# Mutating a nanobody against a plasmid stabilization protein

The target, a plasmid stabilization protein from Verrucomicrobiaceae: MTVHVLRSAHEDILKAARFYEKQEKGLGERVIAFLETEVMKLGETAGIHPVHRGFYRAVVQGAFPYYLIYYTVDSKGVHVRAILDHRRNPSKIRRRLRDV

The starting nanobody: QVQLVESGGGLVQAGGSLRLSCAASGISIIFYDMGWYRQAPGKERELVAGIDVFDGSTYYADSVKGRFTISRDNAKNTVYLQMNSLKPEDTAVYYCAAIRKSLTTIVYWGQGTQVTVSS

Co-folded model of the target and the binder:
Amino acid sequence: MTVHVLRSAHEDILKAARFYEKQEKGLGERVIAFLETEVMKLGETAGIHPVHRGFYRAVVQGAFPYYLIYYTVDSKGVHVRAILDHRRNPSKIRRRLRDV
Amino acid sequence: QVQLVESGGGLVQAGGSLRLSCAASGISIIFYDMGWYRQAPGKERELVAGIDVFDGSTYYADSVKGRFTISRDNAKNTVYLQMNSLKPEDTAVYYCAAIRKSLTTIVYWGQGTQVTVSS
């Protein structure tokens, strides 16, 4: 299944990268590579995840197990709309999902 | 390792067409600004066409607008340049580039493919 990434999700990856780079030099590029790999896995696994608030939600496992990937599926493939830290305030997560 | 491999170059008569391909490995092109650049002998490498990473919008150098079309096939991890109405001044080595502006700017270049347009 073809994977598409919206601007909002690209920006979420960059936000994660900036957050981790402040903690340790080089960690930002590692989280970028990790999240990109997890996004590309959706090409094989799309549609198997539970639905939350109108979006499929994948819980990321592995080196940075703090992220939720929100996506939709249509005839053109998988559309990744947000990549959010699940440690965030739930009301802030809901606000983000209204805009995507 | 990241590799961009161009193909489809060659010799063509003015007014003719060519389609260039850039097959990427080691990266997924959906995370990069993908572009075609060209360099004629004695000249600087210049942008020909690009695809914005965020919305997939395309942009072109004025000299090729209306004649060239950039596209991508994310499933094949490949970028294309359809070149129509070719002119002798389009003669150059054409390079594929993958650009990611994150914490730093990362640029990967292909090896280039020669396009020669005869009059």

The site is mostly helical, with a strand running through target Val3 and Val5. The nanobody, numbered sequentially along its chain, reaches it with all three CDR loops. CDR1 sits near target Met40, CDR2 near Arg7 and His10, and CDR3 near Arg18 and Glu29.

Every structure and binding outcome here is computed, and nothing was measured. Each candidate mutates the nanobody and is compared with the baseline, the best design so far.

Candidate 1. What does S28L+F54H do? Result: it is predicted to be strongly deleterious. In the baseline, Ser28 in CDR1 touches target Met40, and Phe54 in CDR2 rests against target Arg7 and His10. The candidate has no reliable docked structure, so its new contacts are unknown. Histidine keeps a ring but is more polar, which may suit this surface less.

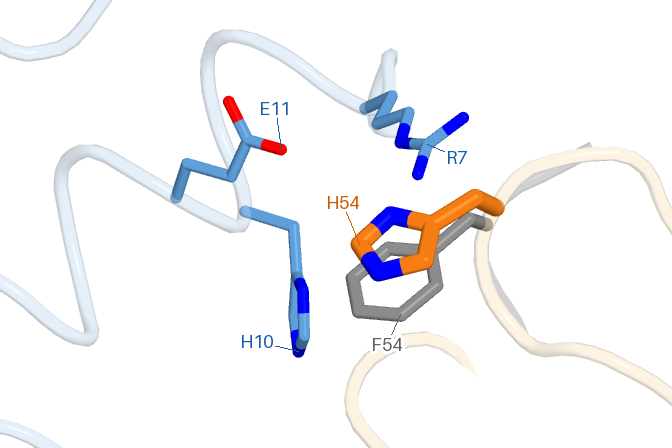
F54H beside target Arg7, His10 and Glu11, with the old side chain gray, the new one orange and target residues blue. The close-ups each come from a single predicted structure, whose polar contacts are dashed; the text follows the consensus of the predictions, so the two can differ.

Candidate 2. How does S28T+L103A fare? Result: the pair is predicted to be deleterious. Leu103 in CDR3 lies across target Ala17, Arg18, Glu21 and Gly28. The candidate cannot be placed with confidence, but alanine is probably too short to cover that patch. The methyl added at position 28 may also matter.

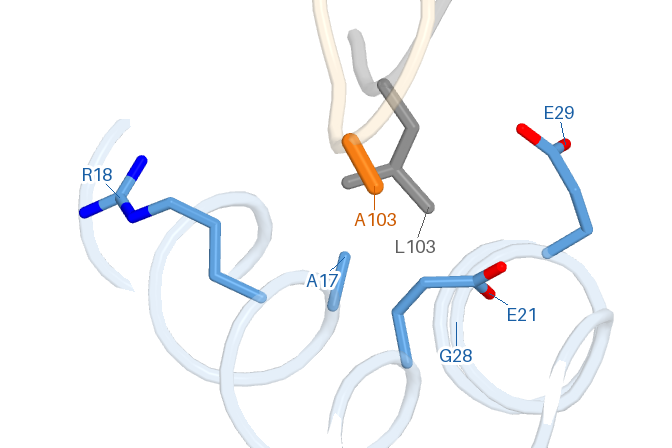
L103A near target Ala17, Arg18, Glu21, Gly28 and Glu29.

Candidate 3. What about S102T+L103K, both in CDR3? Result: the predicted effect is strongly deleterious. Ser102 hydrogen-bonds to target Glu29, and threonine retains a hydroxyl. Lysine, however, puts a charge where leucine met target Arg18 as well as Glu21. Repulsion or poorer packing is plausible, though no dependable pose confirms either.

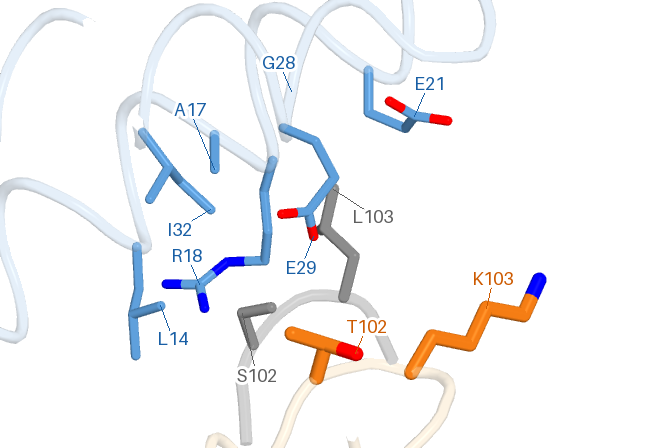
L103K+S102T overlaid on the baseline pose, near target Arg18, Glu21 and Glu29.

Candidate 4. How does CDR1 respond to I30L+F31N? Result: this is predicted to be strongly deleterious. Ile30 contacts target Val3 and Met40, while Phe31 nestles among target Val5, His10, Glu36, Val39 and Met40. The new binding mode is uncertain, but a small, polar asparagine would likely leave that largely hydrophobic pocket underfilled.

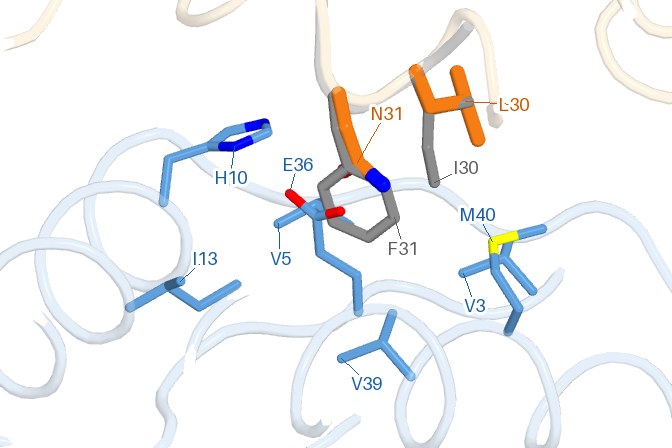
F31N+I30L overlaid on the baseline pose, near target Val3, Val5, Val39 and Met40.

Candidate 5. What happens with S28T+F31L? Result: these mutations are predicted to be strongly deleterious, and no convincing complex emerges. Leucine keeps position 31 hydrophobic but lacks the broad, flat ring that reached from target His10 to Met40. Shape may therefore matter, although Thr28 could share the blame.

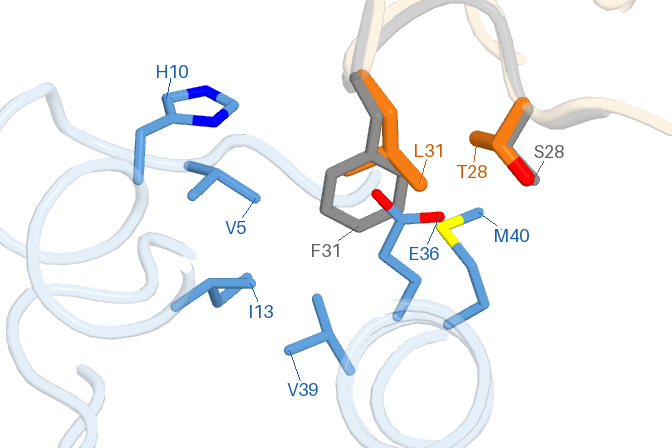
F31L+S28T overlaid on the baseline pose, near target His10, Val39 and Met40.

Candidate 6. Where does F31S+F54E lead? Result: it is predicted to be strongly deleterious. Both rings that flank target His10 give way to polar side chains. Glutamate could in principle pair with target Arg7, but the docking is too uncertain to show that.

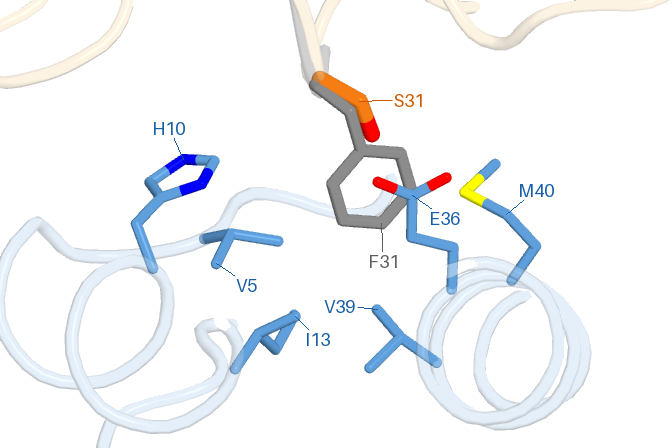
F31S overlaid on the baseline pose, near target Val5, His10 and Val39.

Candidate 7. What comes of I30L+F54N? Result: the prediction is deleterious. Leu30 keeps target Val3 and trades Met40 for Val5. Asn54 still touches target Arg7 but loses His10. The interface survives, and the smaller side chain at 54 may explain some of the cost.

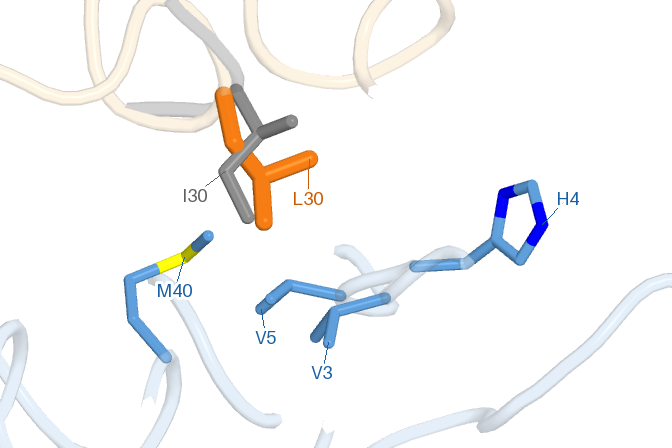
I30L beside target Val3, His4, Val5 and Met40.

Candidate 8. And F31L+S102R? Result: the combination is predicted to be strongly deleterious. Arginine might seem a natural replacement for the serine bonded to target Glu29, but it is much bulkier, and the candidate finds no trustworthy pose. This is also the second setback involving Leu31, now with a different partner.

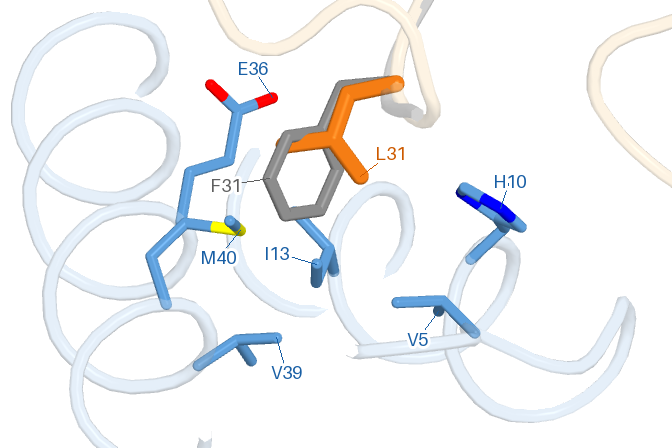
F31L overlaid on the baseline pose, near target Val5, His10 and Met40.

Candidate 9. What is the effect of S28T+I30T? Result: it is predicted to be strongly deleterious. Threonine at 30 is branched like isoleucine, but brings a hydroxyl toward the nonpolar target Val3 and Met40. That mismatch is only an inference, since the new contacts are unresolved.

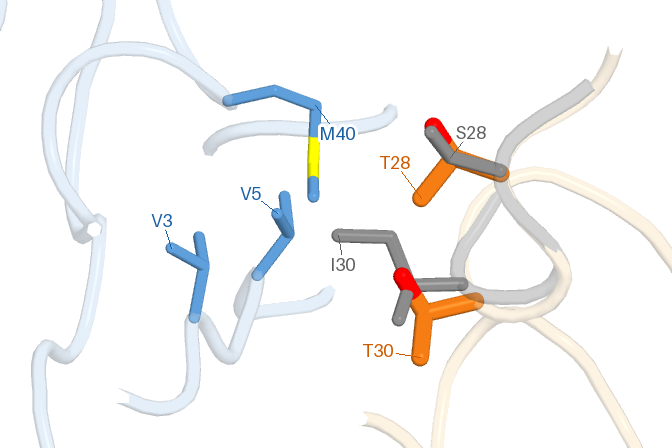
I30T+S28T overlaid on the baseline pose, near target Val3, Val5 and Met40.

Candidate 10. How does F31E+F54E compare? Result: this pair is predicted to be strongly deleterious, with no credible placement. Glutamate at 31 would bring a negative charge into a greasy pocket bordered by target Glu36, while position 54 gives up its ring against target Arg7 and His10.

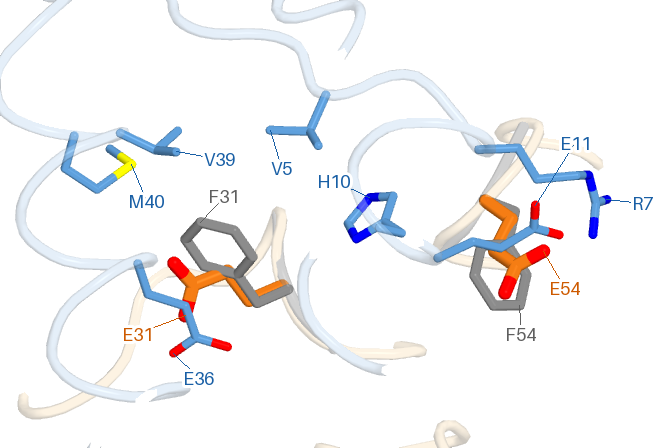
F31E+F54E overlaid on the baseline pose, near target Arg7, His10, Glu36 and Met40.

Candidate 11. What does F31P+F54M bring? Result: the change is predicted to be strongly deleterious. Both replacements are nonpolar, but proline is short and restricts the backbone, and methionine is flexible. Neither is likely to reproduce the aromatic contacts around target His10, though the pose is too doubtful to tell.

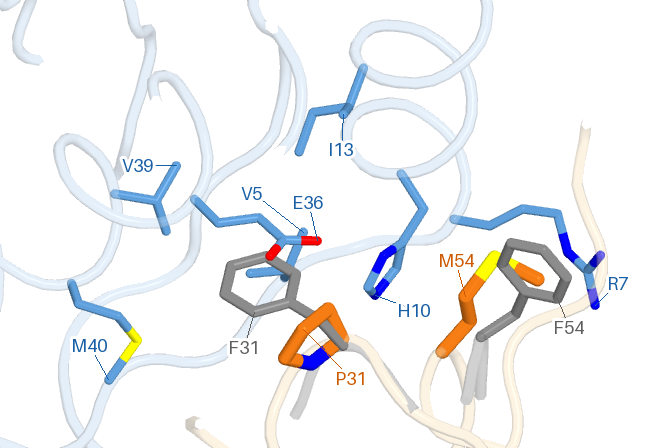
F31P+F54M overlaid on the baseline pose, near target Arg7, His10 and Val39.

Candidate 12. What happens with S28Y+S102G? Result: it is predicted to be strongly beneficial and becomes the baseline. Tyr28 keeps the contact with target Met40, offering it an aromatic face. Position 102 swaps its hydrogen bond to target Glu29 for a backbone bond to target Arg18. Nanobody Arg100 gains contact with target Ile32 and nanobody Leu103 with target Glu29, while Ile30 loses target Val3. Glycine may let CDR3 settle closer, but the two mutations' contributions cannot be separated.

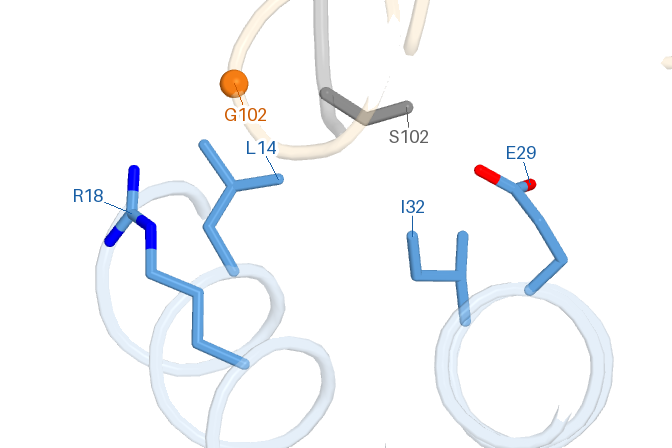
S102G near target Leu14, Arg18, Glu29 and Ile32.

Candidate 13. How does I30V+R100H fare? Result: the pair is predicted to be beneficial and joins Tyr28 and Gly102 in the baseline. Position 30 shifts from target Met40 to Val5. His100 hydrogen-bonds to target Glu36, giving up arginine's salt bridges to Glu29 and Glu36 and its Ile32 contact. Elsewhere, nanobody Asp55 forms a salt bridge with target Arg7, and framework Ala75 meets target Thr2. The smaller side chains may allow a better overall seating.

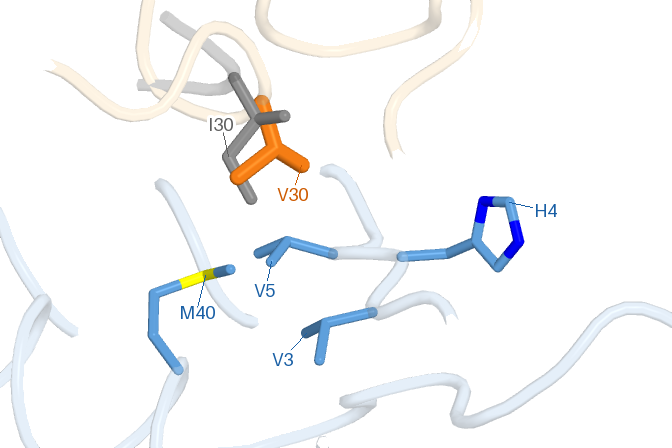
I30V beside target Val3, His4, Val5 and Met40.

Candidate 14. What about F31I+G102D? Result: the predicted effect is strongly deleterious, and the docking becomes unreliable. Isoleucine removes the ring from the pocket by target Val39. Gly102 now only grazes target Leu14, Glu29 and Ile32, so aspartate would add bulk and negative charge near a glutamate.

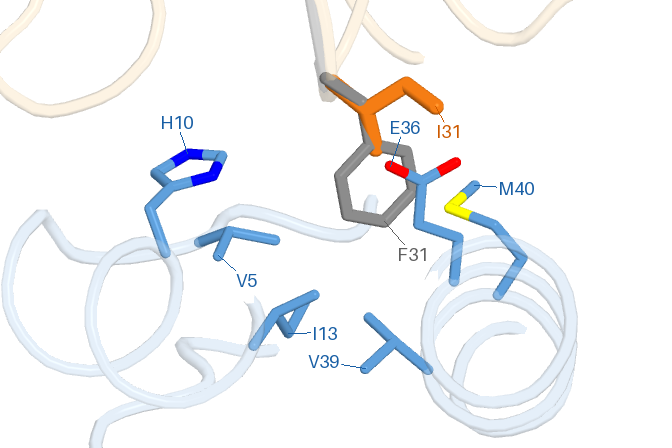
F31I overlaid on the baseline pose, near target Val5, Val39 and Met40.

Candidate 15. Where does Y28K+F31I lead? Result: it is predicted to be strongly deleterious. Both CDR1 rings that touched target Met40 are gone, one replaced by a charged chain. Without a well-defined pose, lost hydrophobic cover is a likely explanation that remains unconfirmed.

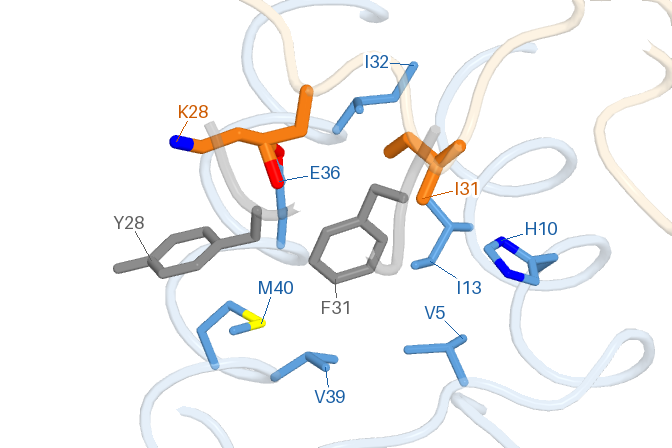
F31I+Y28K near target Val5, His10, Val39 and Met40.

Candidate 16. What does V30T+K101E do? Result: these mutations are predicted to be strongly deleterious. Thr30 touches target Met40 instead of Val5. Lys101 in CDR3 only brushed target Leu14, and Glu101 makes a backbone hydrogen bond to target His10. However, nanobody Asp55 and Ala75 lose their links to target Arg7 and Thr2, which may outweigh the new bond.

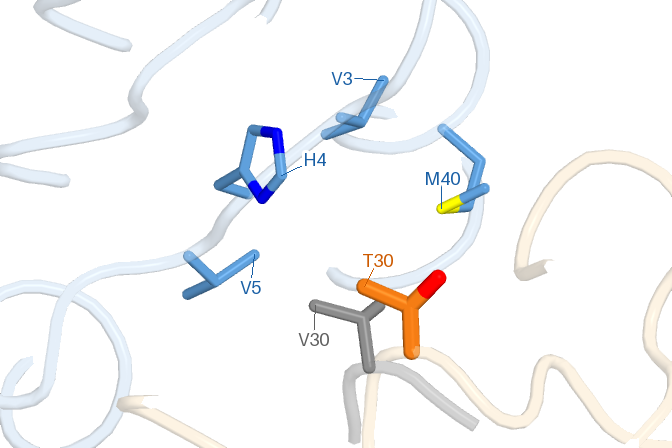
V30T beside target Val3, His4, Val5 and Met40.

Candidate 17. How does Y28S+V30T compare? Result: it is predicted to be deleterious. Ser28 still touches target Met40, and Thr30 again moves there from Val5. Nanobody His100 gains packing against target Glu36, but Phe31 loses target His10, and the Asp55 and Ala75 contacts disappear again. The repeat suggests that threonine at 30 shifts how the nanobody sits.

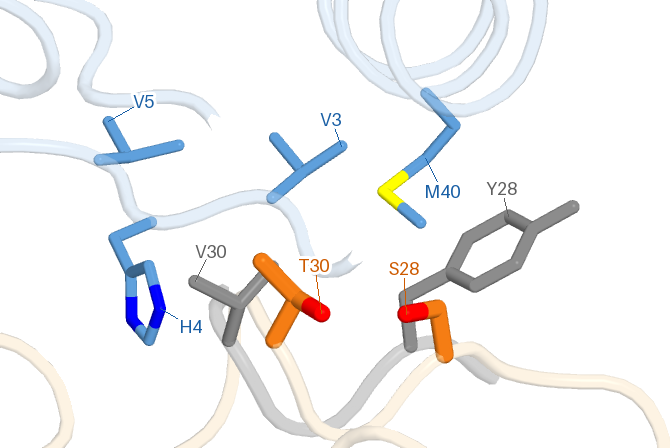
V30T+Y28S beside target Val3, His4, Val5 and Met40.

Candidate 18. What comes of K101I+L103R? Result: the prediction is strongly deleterious, with no reliable complex. Lys101 had little contact to lose, whereas Leu103 covered the patch around target Ala17 and bonded to target Glu29 through its backbone. Arginine, like lysine earlier, may fit poorly beside target Arg18.

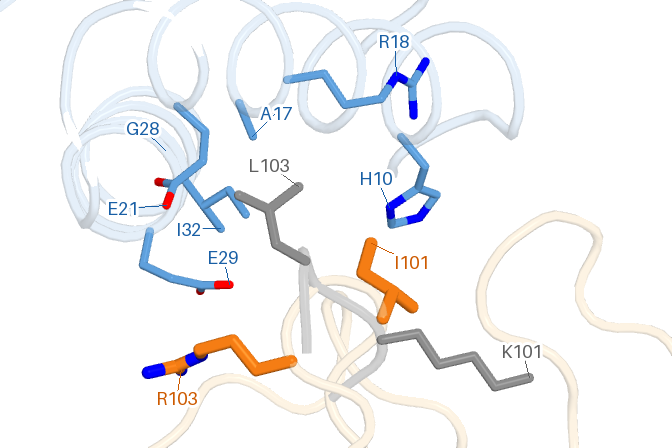
L103R+K101I overlaid on the baseline pose, near target Ala17, Arg18, Glu21 and Glu29.

The best design is candidate 13, carrying S28Y+I30V+R100H+S102G. It has a confidently modelled interface and is predicted to bind much better than the start.

Its sequence: QVQLVESGGGLVQAGGSLRLSCAASGIYIVFYDMGWYRQAPGKERELVAGIDVFDGSTYYADSVKGRFTISRDNAKNTVYLQMNSLKPEDTAVYYCAAIHKGLTTIVYWGQGTQVTVSS

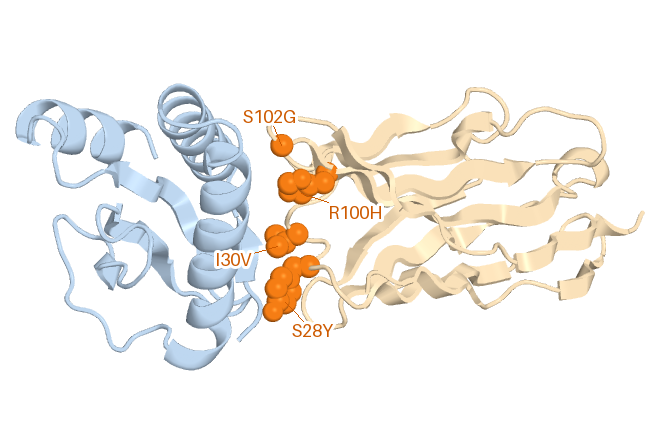
The final complex, with the target pale blue, the nanobody pale orange and the mutated side chains as orange spheres.

What does this target want? Mutations always came in pairs, so preferences at single positions are inferences. The predictions favor hydrophobic anchors on each nanobody loop: Phe31 in the pocket around target Val5, Val39 and Met40, Phe54 against target Arg7, His10 and Leu14, and Leu103 across target Ala17, Arg18, Glu21 and Gly28. Every candidate that replaced one of these did worse.

Around those anchors, the predictions favor tyrosine at 28 against target Met40, valine at 30 against target Val5, histidine at 100 bonded to target Glu36, and glycine at 102. Nanobody Asp55 pairs with target Arg7, while backbone hydrogen bonds tie nanobody Val53 to target His10, Phe54 to Arg7, and Leu103 and Thr104 to Glu29. The predictions argue against losing either phenylalanine ring, putting threonine at 30, crowding position 102, or shortening or charging position 103.